Designing a minibinder against an HxlR family regulator

The target, a DNA-binding HxlR family transcriptional regulator from Bacillales: MKLKCSNFDMPCIESISEVLQFLSGKWTFLVITELLKEPQRFNQLRRNLGNVNTKGLTDTLRNLEQHQMIKRQVFPTVPVTVEYSITEKGQSFSSVFNEINRWKTEWESPSLPQLVEPHFIEG

The starting minibinder, 64 residues long: MSFEEKAEIFRRAADAARRQGDKEALKFIGDQAQDFLHEYIYENPPDDTDEFEELVDEIYRWAQ

In silico complex, binder last:
Amino acid sequence: MKLKCSNFDMPCIESISEVLQFLSGKWTFLVITELLKEPQRFNQLRRNLGNVNTKGLTDTLRNLEQHQMIKRQVFPTVPVTVEYSITEKGQSFSSVFNEINRWKTEWESPSLPQLVEPHFIEG
Amino acid sequence: MSFEEKAEIFRRAADAARRQGDKEALKFIGDQAQDFLHEYIYENPPDDTDEFEELVDEIYRWAQ
């Protein structure tokens, strides 16, 4: 059942605030976009993000897992392989990012003749 | 084995590889240390790992 924020009452404000808080991490958006491409091991992800700080990336991954946006999987290889992948919940967040981009494009592209359809960015 | 005991093992291995000038061993040790650090922090927030993080940074600098 979906809840709409018609008047931004306190339950709606709290719901949106929780999402904004967990998205505030420095690497959160970039990790999500990388894992939308493919599952990745920690060092692969670190290198793909430009050799970012291990503590910061680890904190980001733990936070994303705690919010069920990603999952950590152990594969029975020799040696054991551990990978991070996007969940169904995390994959569905693309629509939120697309709407943010539509809003930004609509208000900050004053000369674009096609402001009506800013949704061509794949998420 | 404690975090400090494992960290010391990495330090000794890196020192030996550095004395041999073995850049490939240093890169391998660095990657293994990064995986170890990541797994430790993942399971043990909010632990203090600053000294080990500095060691990992040194290992990669020695491998350059």

The site spans target helices (F42, N43, R46, R47, T54, K55, T58, L61, R62, E65), strands (R72, V74, V82, Y84) and loops (N53, P79, V80). The starting binder meets it mainly through helix 2. Binder Q34 and D35 hydrogen-bond to target T54 and N43 respectively, binder H38 and Y42 lie against target T58 and Y84, and binder E39 and E43 form salt bridges with target R72.

All structures here are computed, and every effect on binding comes from a calculated interface score rather than an experiment. Each candidate makes one or more replacements in the best binder so far, called the parent sequence, and is compared with it.

1. Q: What does E39M + Y42W, both in helix 2, do to the starting design? A: The pair is predicted to be helpful and becomes the parent sequence. Binder M39 gives up the glutamate's salt bridge with target R72 and rests on target V80 and V82. Binder W42 loses the tyrosine's hydrogen bond to target E65 but keeps its packing partners, adding contact with target L61 and E65 and a backbone hydrogen bond to target R62. Greater nonpolar coverage probably outweighs the lost polar bonds, though neither replacement can be credited alone.

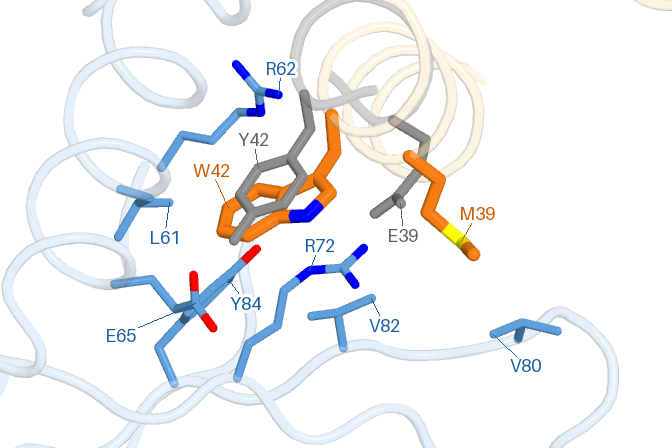
E39M + Y42W beside target L61, R62, E65, R72, V80, V82 and Y84, with old side chains gray, new ones orange and target residues blue. Throughout, dashed lines are the polar contacts of just the one model drawn; only those that persist from model to model count as bonds in the text.

2. Q: How does D31Q + W42N, also in helix 2, fare? A: It is inferior by the score, so the parent sequence stays. In the parent, binder D31 forms a salt bridge with target R47, and binder W42 covers the surface around target L61, R62 and Y84. The candidate cannot be placed reliably on the target. A lost charge and a small polar amide in place of a broad ring are both plausible causes.

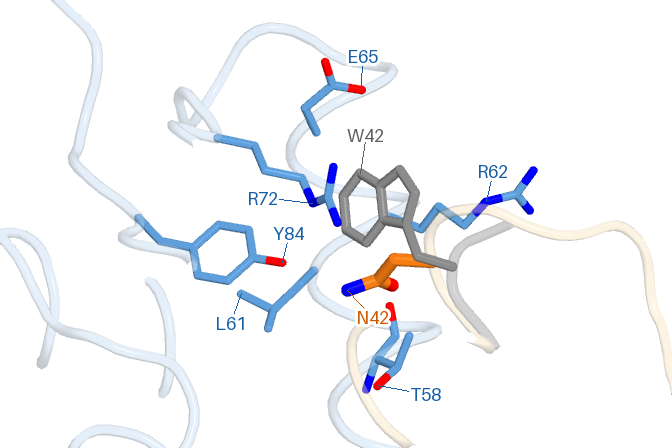
W42N laid onto the parent's pose, with target T58, L61, R62, E65, R72 and Y84.

3. Q: What follows from L37K + Y60A, in helices 2 and 3? A: Predicted affinity is lower, and neither replacement is kept. Binder L37 had rested on target T54, while binder Y60 had packed against and hydrogen-bonded to target R46. No dependable arrangement emerges for this candidate. Lysine may be unwelcome near target K55, and alanine is probably too short to reach target R46.

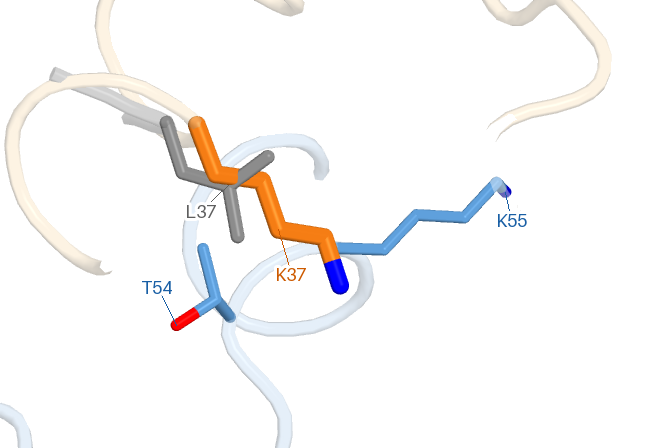
L37K with target T54 and K55.

4. Q: What about E8Q + Q34N + Y60W, one in each helix? A: This set is predicted to be advantageous and is carried forward. Binder N34 keeps the glutamine's hydrogen bond to target T54, adds bonds to target N43 and R46, and touches target F42. Binder W60 loses the tyrosine's hydrogen bond but lies against both target R46 and R47, and binder D57 gains a salt bridge with target R46. Binder position 8 has no lasting contact either way. The shorter amide may fit this polar patch better, and tryptophan commonly stacks well on arginine, but their shares cannot be separated.

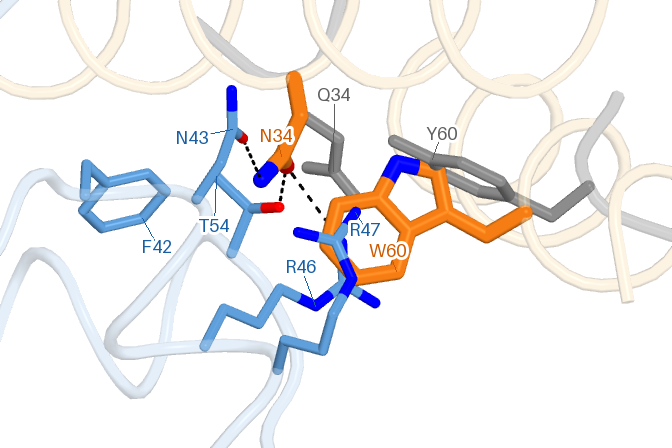
Q34N + Y60W with target F42, N43, R46, R47 and T54.

5. Q: What is the effect of P46G, in the loop after helix 2? A: The candidate is superior by the score and becomes the parent sequence. Neither proline nor glycine contacts the target steadily here. Elsewhere, binder N34 loses its contacts with target F42 and R46, and binder I41 loses a backbone hydrogen bond to target R62. The contacts do not explain the gain, although a more flexible loop might let the helices settle differently.

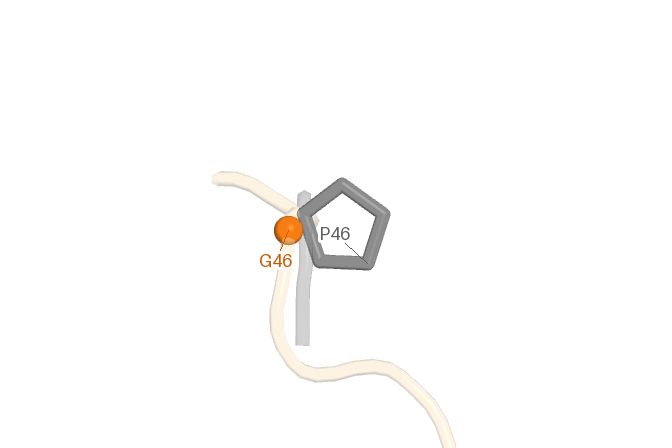
P46G, with no target residue near enough to draw.

6. Q: How does N34Y + H38Y, on successive turns of helix 2, compare? A: It is predicted to be severely damaging and is dropped. Binder Y34 leans on target R46, abandoning the asparagine's hydrogen bonds to target N43 and T54. Binder Y38 retains the histidine's packing on target F42, T58, V82 and Y84 and its bond to target Y84, but bonds to target R72 instead of T58. Binder Q32 and D35 also lose their hold on the target loop from V78 to T81. The larger rings may disturb a closely fitted polar network.

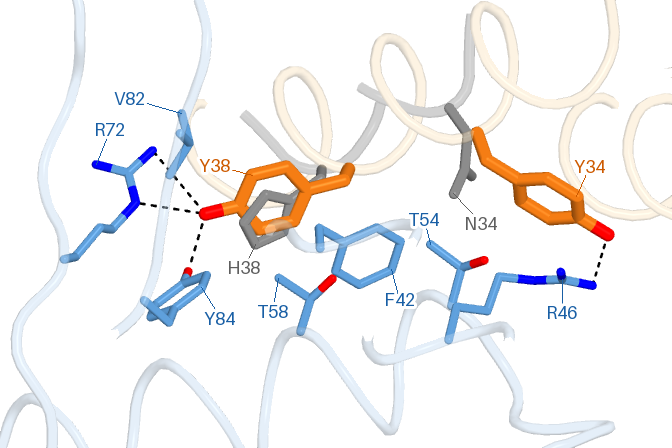
N34Y + H38Y with target F42, R46, T54, T58, R72, V82 and Y84.

7. Q: What does E51R, in helix 3, change? A: The replacement is predicted to be harmless, scoring about level with the parent sequence, which stays. Neither side chain has a steady target partner, which probably explains why a charge reversal matters so little here.

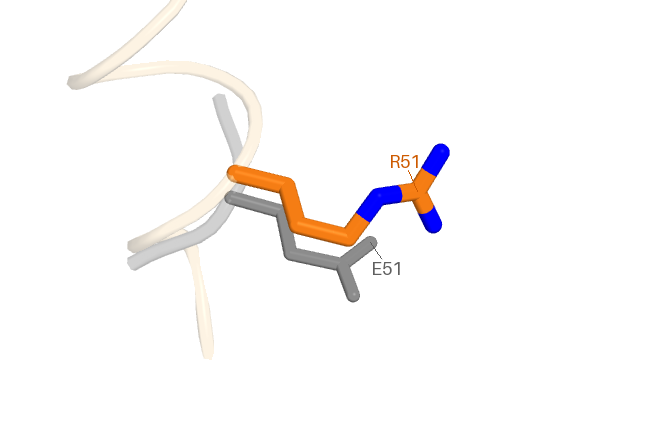
E51R, with no target residue close enough to show.

8. Q: What happens with D35A, in helix 2? A: This replacement is predicted to be harmful and is not kept. Binder D35 had hydrogen-bonded to target N43 and rested on target T81, whereas alanine only grazes target N43 and V80. Binder Q32 also loses its bond to the backbone of target V78. The position seems to need a side chain large enough to engage the target.

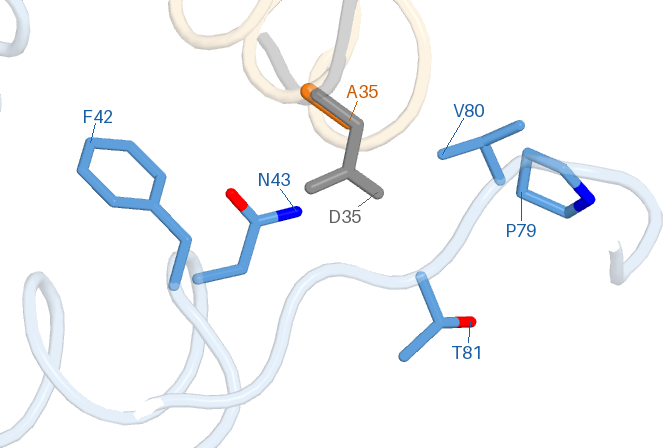
D35A with target F42, N43, P79, V80 and T81.

9. Q: Where does N34S + E53A, in helices 2 and 3, stand? A: By the score it is inferior, and the parent sequence remains. Binder S34 still hydrogen-bonds to target T54 but no longer to target N43, and binder A53 loses the glutamate's faint contact with target N53 and K55. Binder W42 also slips off target T58. Serine may be too short to bridge the asparagine's partners, though the missing negative charge could contribute too.

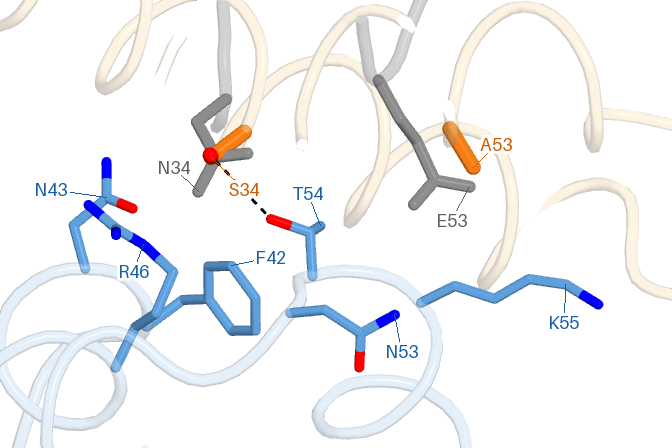
N34S + E53A with target F42, N43, R46, N53, T54 and K55.

10. Q: What comes of F28R + E54A + D57L, spread over helices 2 and 3? A: Predicted affinity is higher, and all three enter the parent sequence. Binder positions 28 and 54 have no stable target contact before or after. Binder D57 has none by this stage either, and the new leucine just brushes target R46. Binder Q32 loses its bond to the backbone of target V78. These small changes leave the gain unexplained.

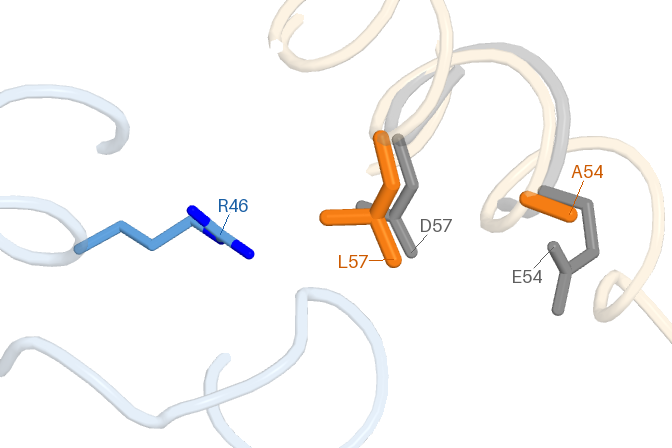
E54A + D57L with target R46.

11. Q: How does H38R + E53G, in helices 2 and 3, perform? A: It is far inferior by the score and is discarded. The candidate has no trustworthy placement, so only the parent's contacts offer clues. There, binder H38 nestles among target F42, T58, V82 and Y84, while binder E53 lightly touches target N53, T54 and K55. A long, charged arginine probably fits the histidine's niche poorly, and glycine may also loosen helix 3.

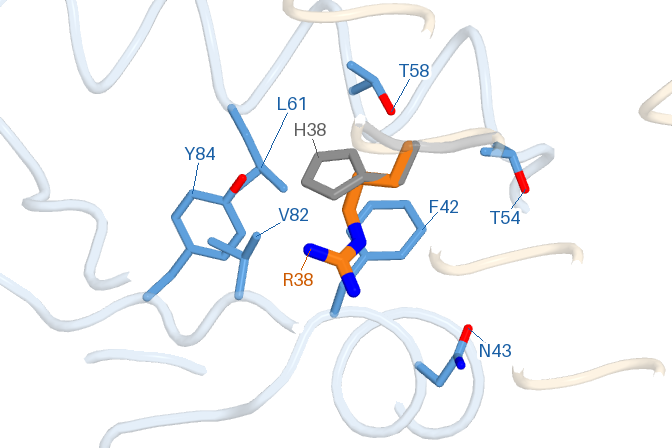
H38R laid onto the parent's pose, with target F42, N43, T54, T58, L61, V82 and Y84.

12. Q: What results from S2T + D35I, near the N-terminus and in helix 2? A: The combination is predicted to be advantageous and becomes the parent sequence. Binder I35 packs against target N43, replacing the aspartate's hydrogen bond there and its contact with target T81. Binder M39 gains contact with target V74, while binder D31 loses its salt bridge with target R47. Binder position 2 has no steady contact, making isoleucine the likelier contributor, though it is not tested alone. Set beside D35A, this suggests that sufficient bulk can stand in for the hydrogen bond.

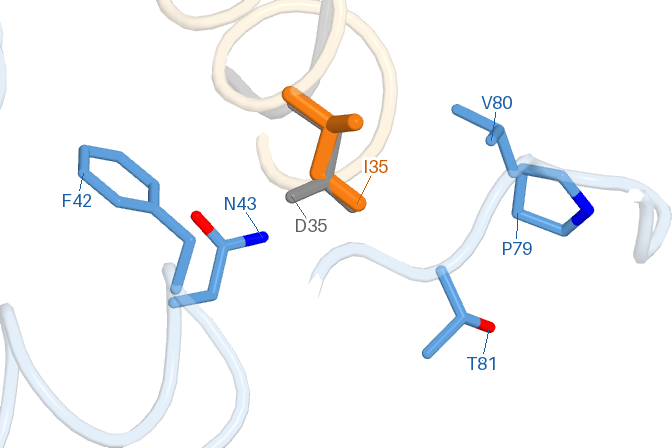
D35I with target F42, N43, P79, V80 and T81.

13. Q: What does E53K + L57R, both in helix 3, do? A: Predicted affinity is much lower, so the parent sequence stands. In this parent, binder E53 lies against target N53 and T54 and hydrogen-bonds to the backbone of target T54 and K55. Lysine keeps none of this, and binder R57 loses the leucine's light touch on target R46. Binder I35, M39 and I41 also lose contact with target N43, V74 and T54 respectively. Lysine cannot accept hydrogen bonds from backbone amides, and target K55 and R46 may repel the new positive charges.

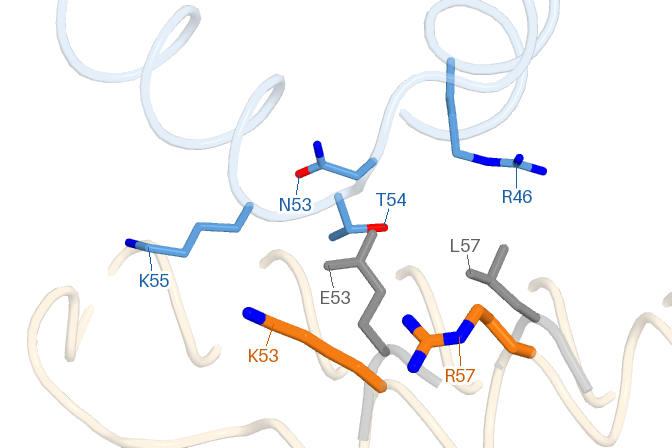
E53K + L57R with target R46, N53, T54 and K55.

14. Q: What is the outcome of H38A + M39D, neighbors in helix 2? A: The pair is predicted to be very harmful and is left behind. The binder adopts a different pose. Its A38 touches target V80, without the histidine's hydrogen bonds to target T58 and Y84, and its D39 loses the methionine's packing on target V74 and V82. Removing the ring while offering a charge to the valines probably undermines the original seating.

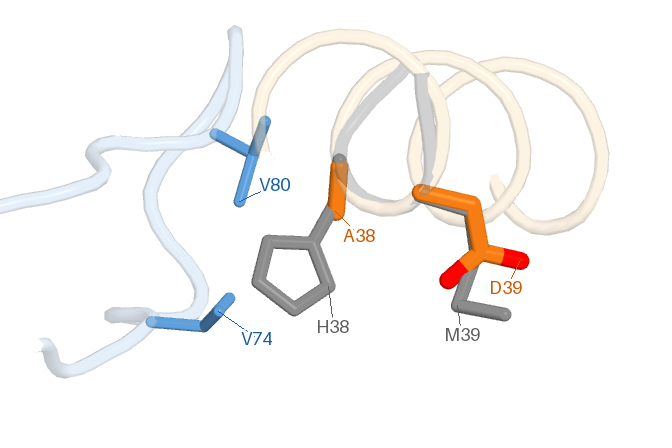
H38A + M39D, with the old binder laid onto the new pose beside target V74 and V80.

15. Q: How does L37F + E53K, in helices 2 and 3, turn out? A: The score rates it far inferior, and it is not adopted. Binder F37 rests on target T54 as leucine did, but binder K53 again loses the glutamate's packing and backbone bonds. The losses along helix 2 match those in candidate 13. That points to the shared E53K as the likely cause, although it never appears alone.

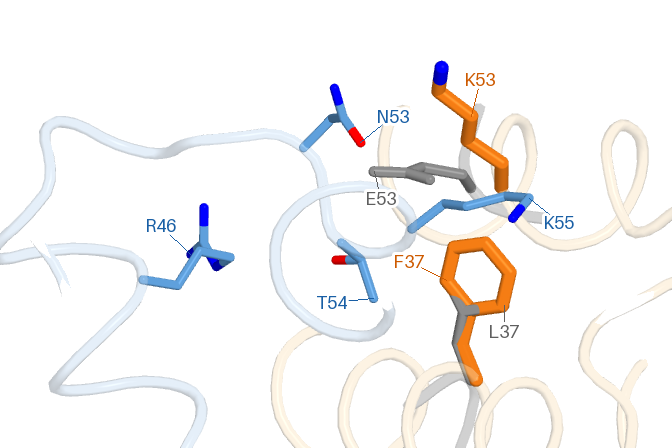
L37F + E53K with target R46, N53, T54 and K55.

16. Q: What about N34T + P45V, in helix 2 and the following loop? A: This candidate is predicted to be damaging, leaving the parent sequence unchanged. Binder T34 touches target F42 and N43 but lacks the asparagine's hydrogen bonds to target N43 and T54. Binder V45 stays against target R62 but loses the backbone bond to target K55. Binder D31 regains its salt bridge with target R47, which apparently does not compensate.

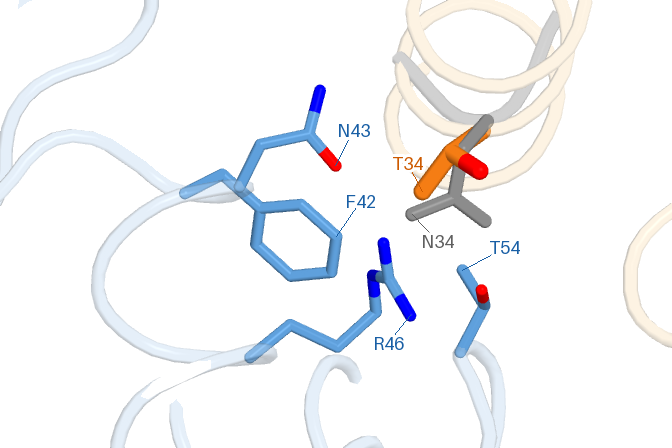
N34T with target F42, N43, R46 and T54.

17. Q: What follows from D31A + I35R + H38R, all along helix 2? A: Predicted affinity is far lower, and none is retained. The binder sits differently, with its positions 31 and 35 no longer engaging target N43. Binder R38 lies on target V74 and V80, outside the histidine's niche. As in candidate 11, arginine seems a poor substitute there, though the accompanying replacements may share the blame.

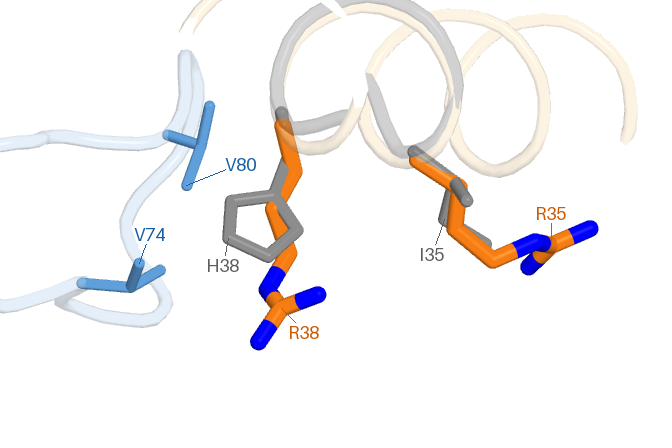
I35R + H38R, with the old binder laid onto the new pose beside target V74 and V80.

18. Q: What does A25L, early in helix 2, do? A: It is predicted to be tolerated, with essentially no change, and the parent sequence stays. Neither alanine nor leucine engages the target steadily, so the added bulk probably has nothing to grip. Binder M39 loses contact with target V74 at no evident cost.

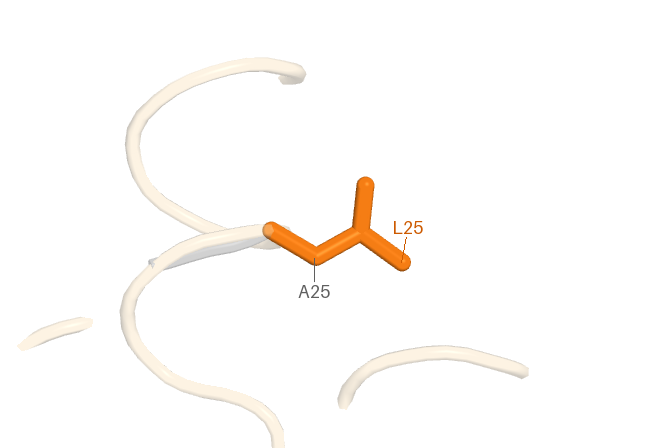
A25L, with no target residue within drawing range.

The best design is candidate 12, far superior to the start by the score and with a confidently predicted interface. It carries S2T + E8Q + F28R + Q34N + D35I + E39M + Y42W + P46G + E54A + D57L + Y60W.

Its sequence: MTFEEKAQIFRRAADAARRQGDKEALKRIGDQANIFLHMYIWENPGDDTDEFEALVLEIWRWAQ

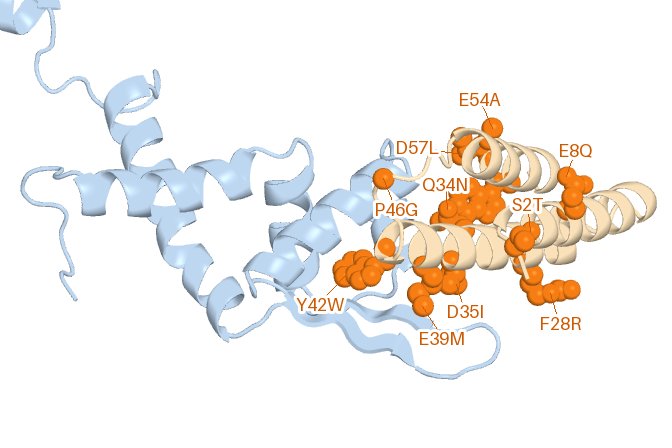
The whole final complex, with the target pale blue, the binder pale orange and side chains that differ from the start as orange spheres.

Against this target, the predictions favor a helix centered on binder H38, whose compact ring packs on target F42 and V82 while hydrogen-bonding to target T58 and Y84. On one side they favor a flexible nonpolar chain at binder 39 for the target's valines, and a broad aromatic at binder 42 for the surface around target L61 and R62. On the other they favor asparagine at binder 34, bridging target N43 and T54, and enough bulk at binder 35 to engage target N43. Binder L37 and I41 supply nonpolar cover for target T54.

Beyond that helix, the predictions favor binder P45 followed by glycine, glutamate at binder 53 for the backbone of target T54 and K55, and an aromatic at binder 60 against target R46. They disfavor positive charge at binder 37, 38 or 53, aspartate at binder 39, small side chains at binder 35, 42 or 60, and any tested departure from binder N34 or H38. Most of these preferences are inferred from combined replacements, with only the predicted benefit of P46G and the predicted cost of D35A seen in isolation.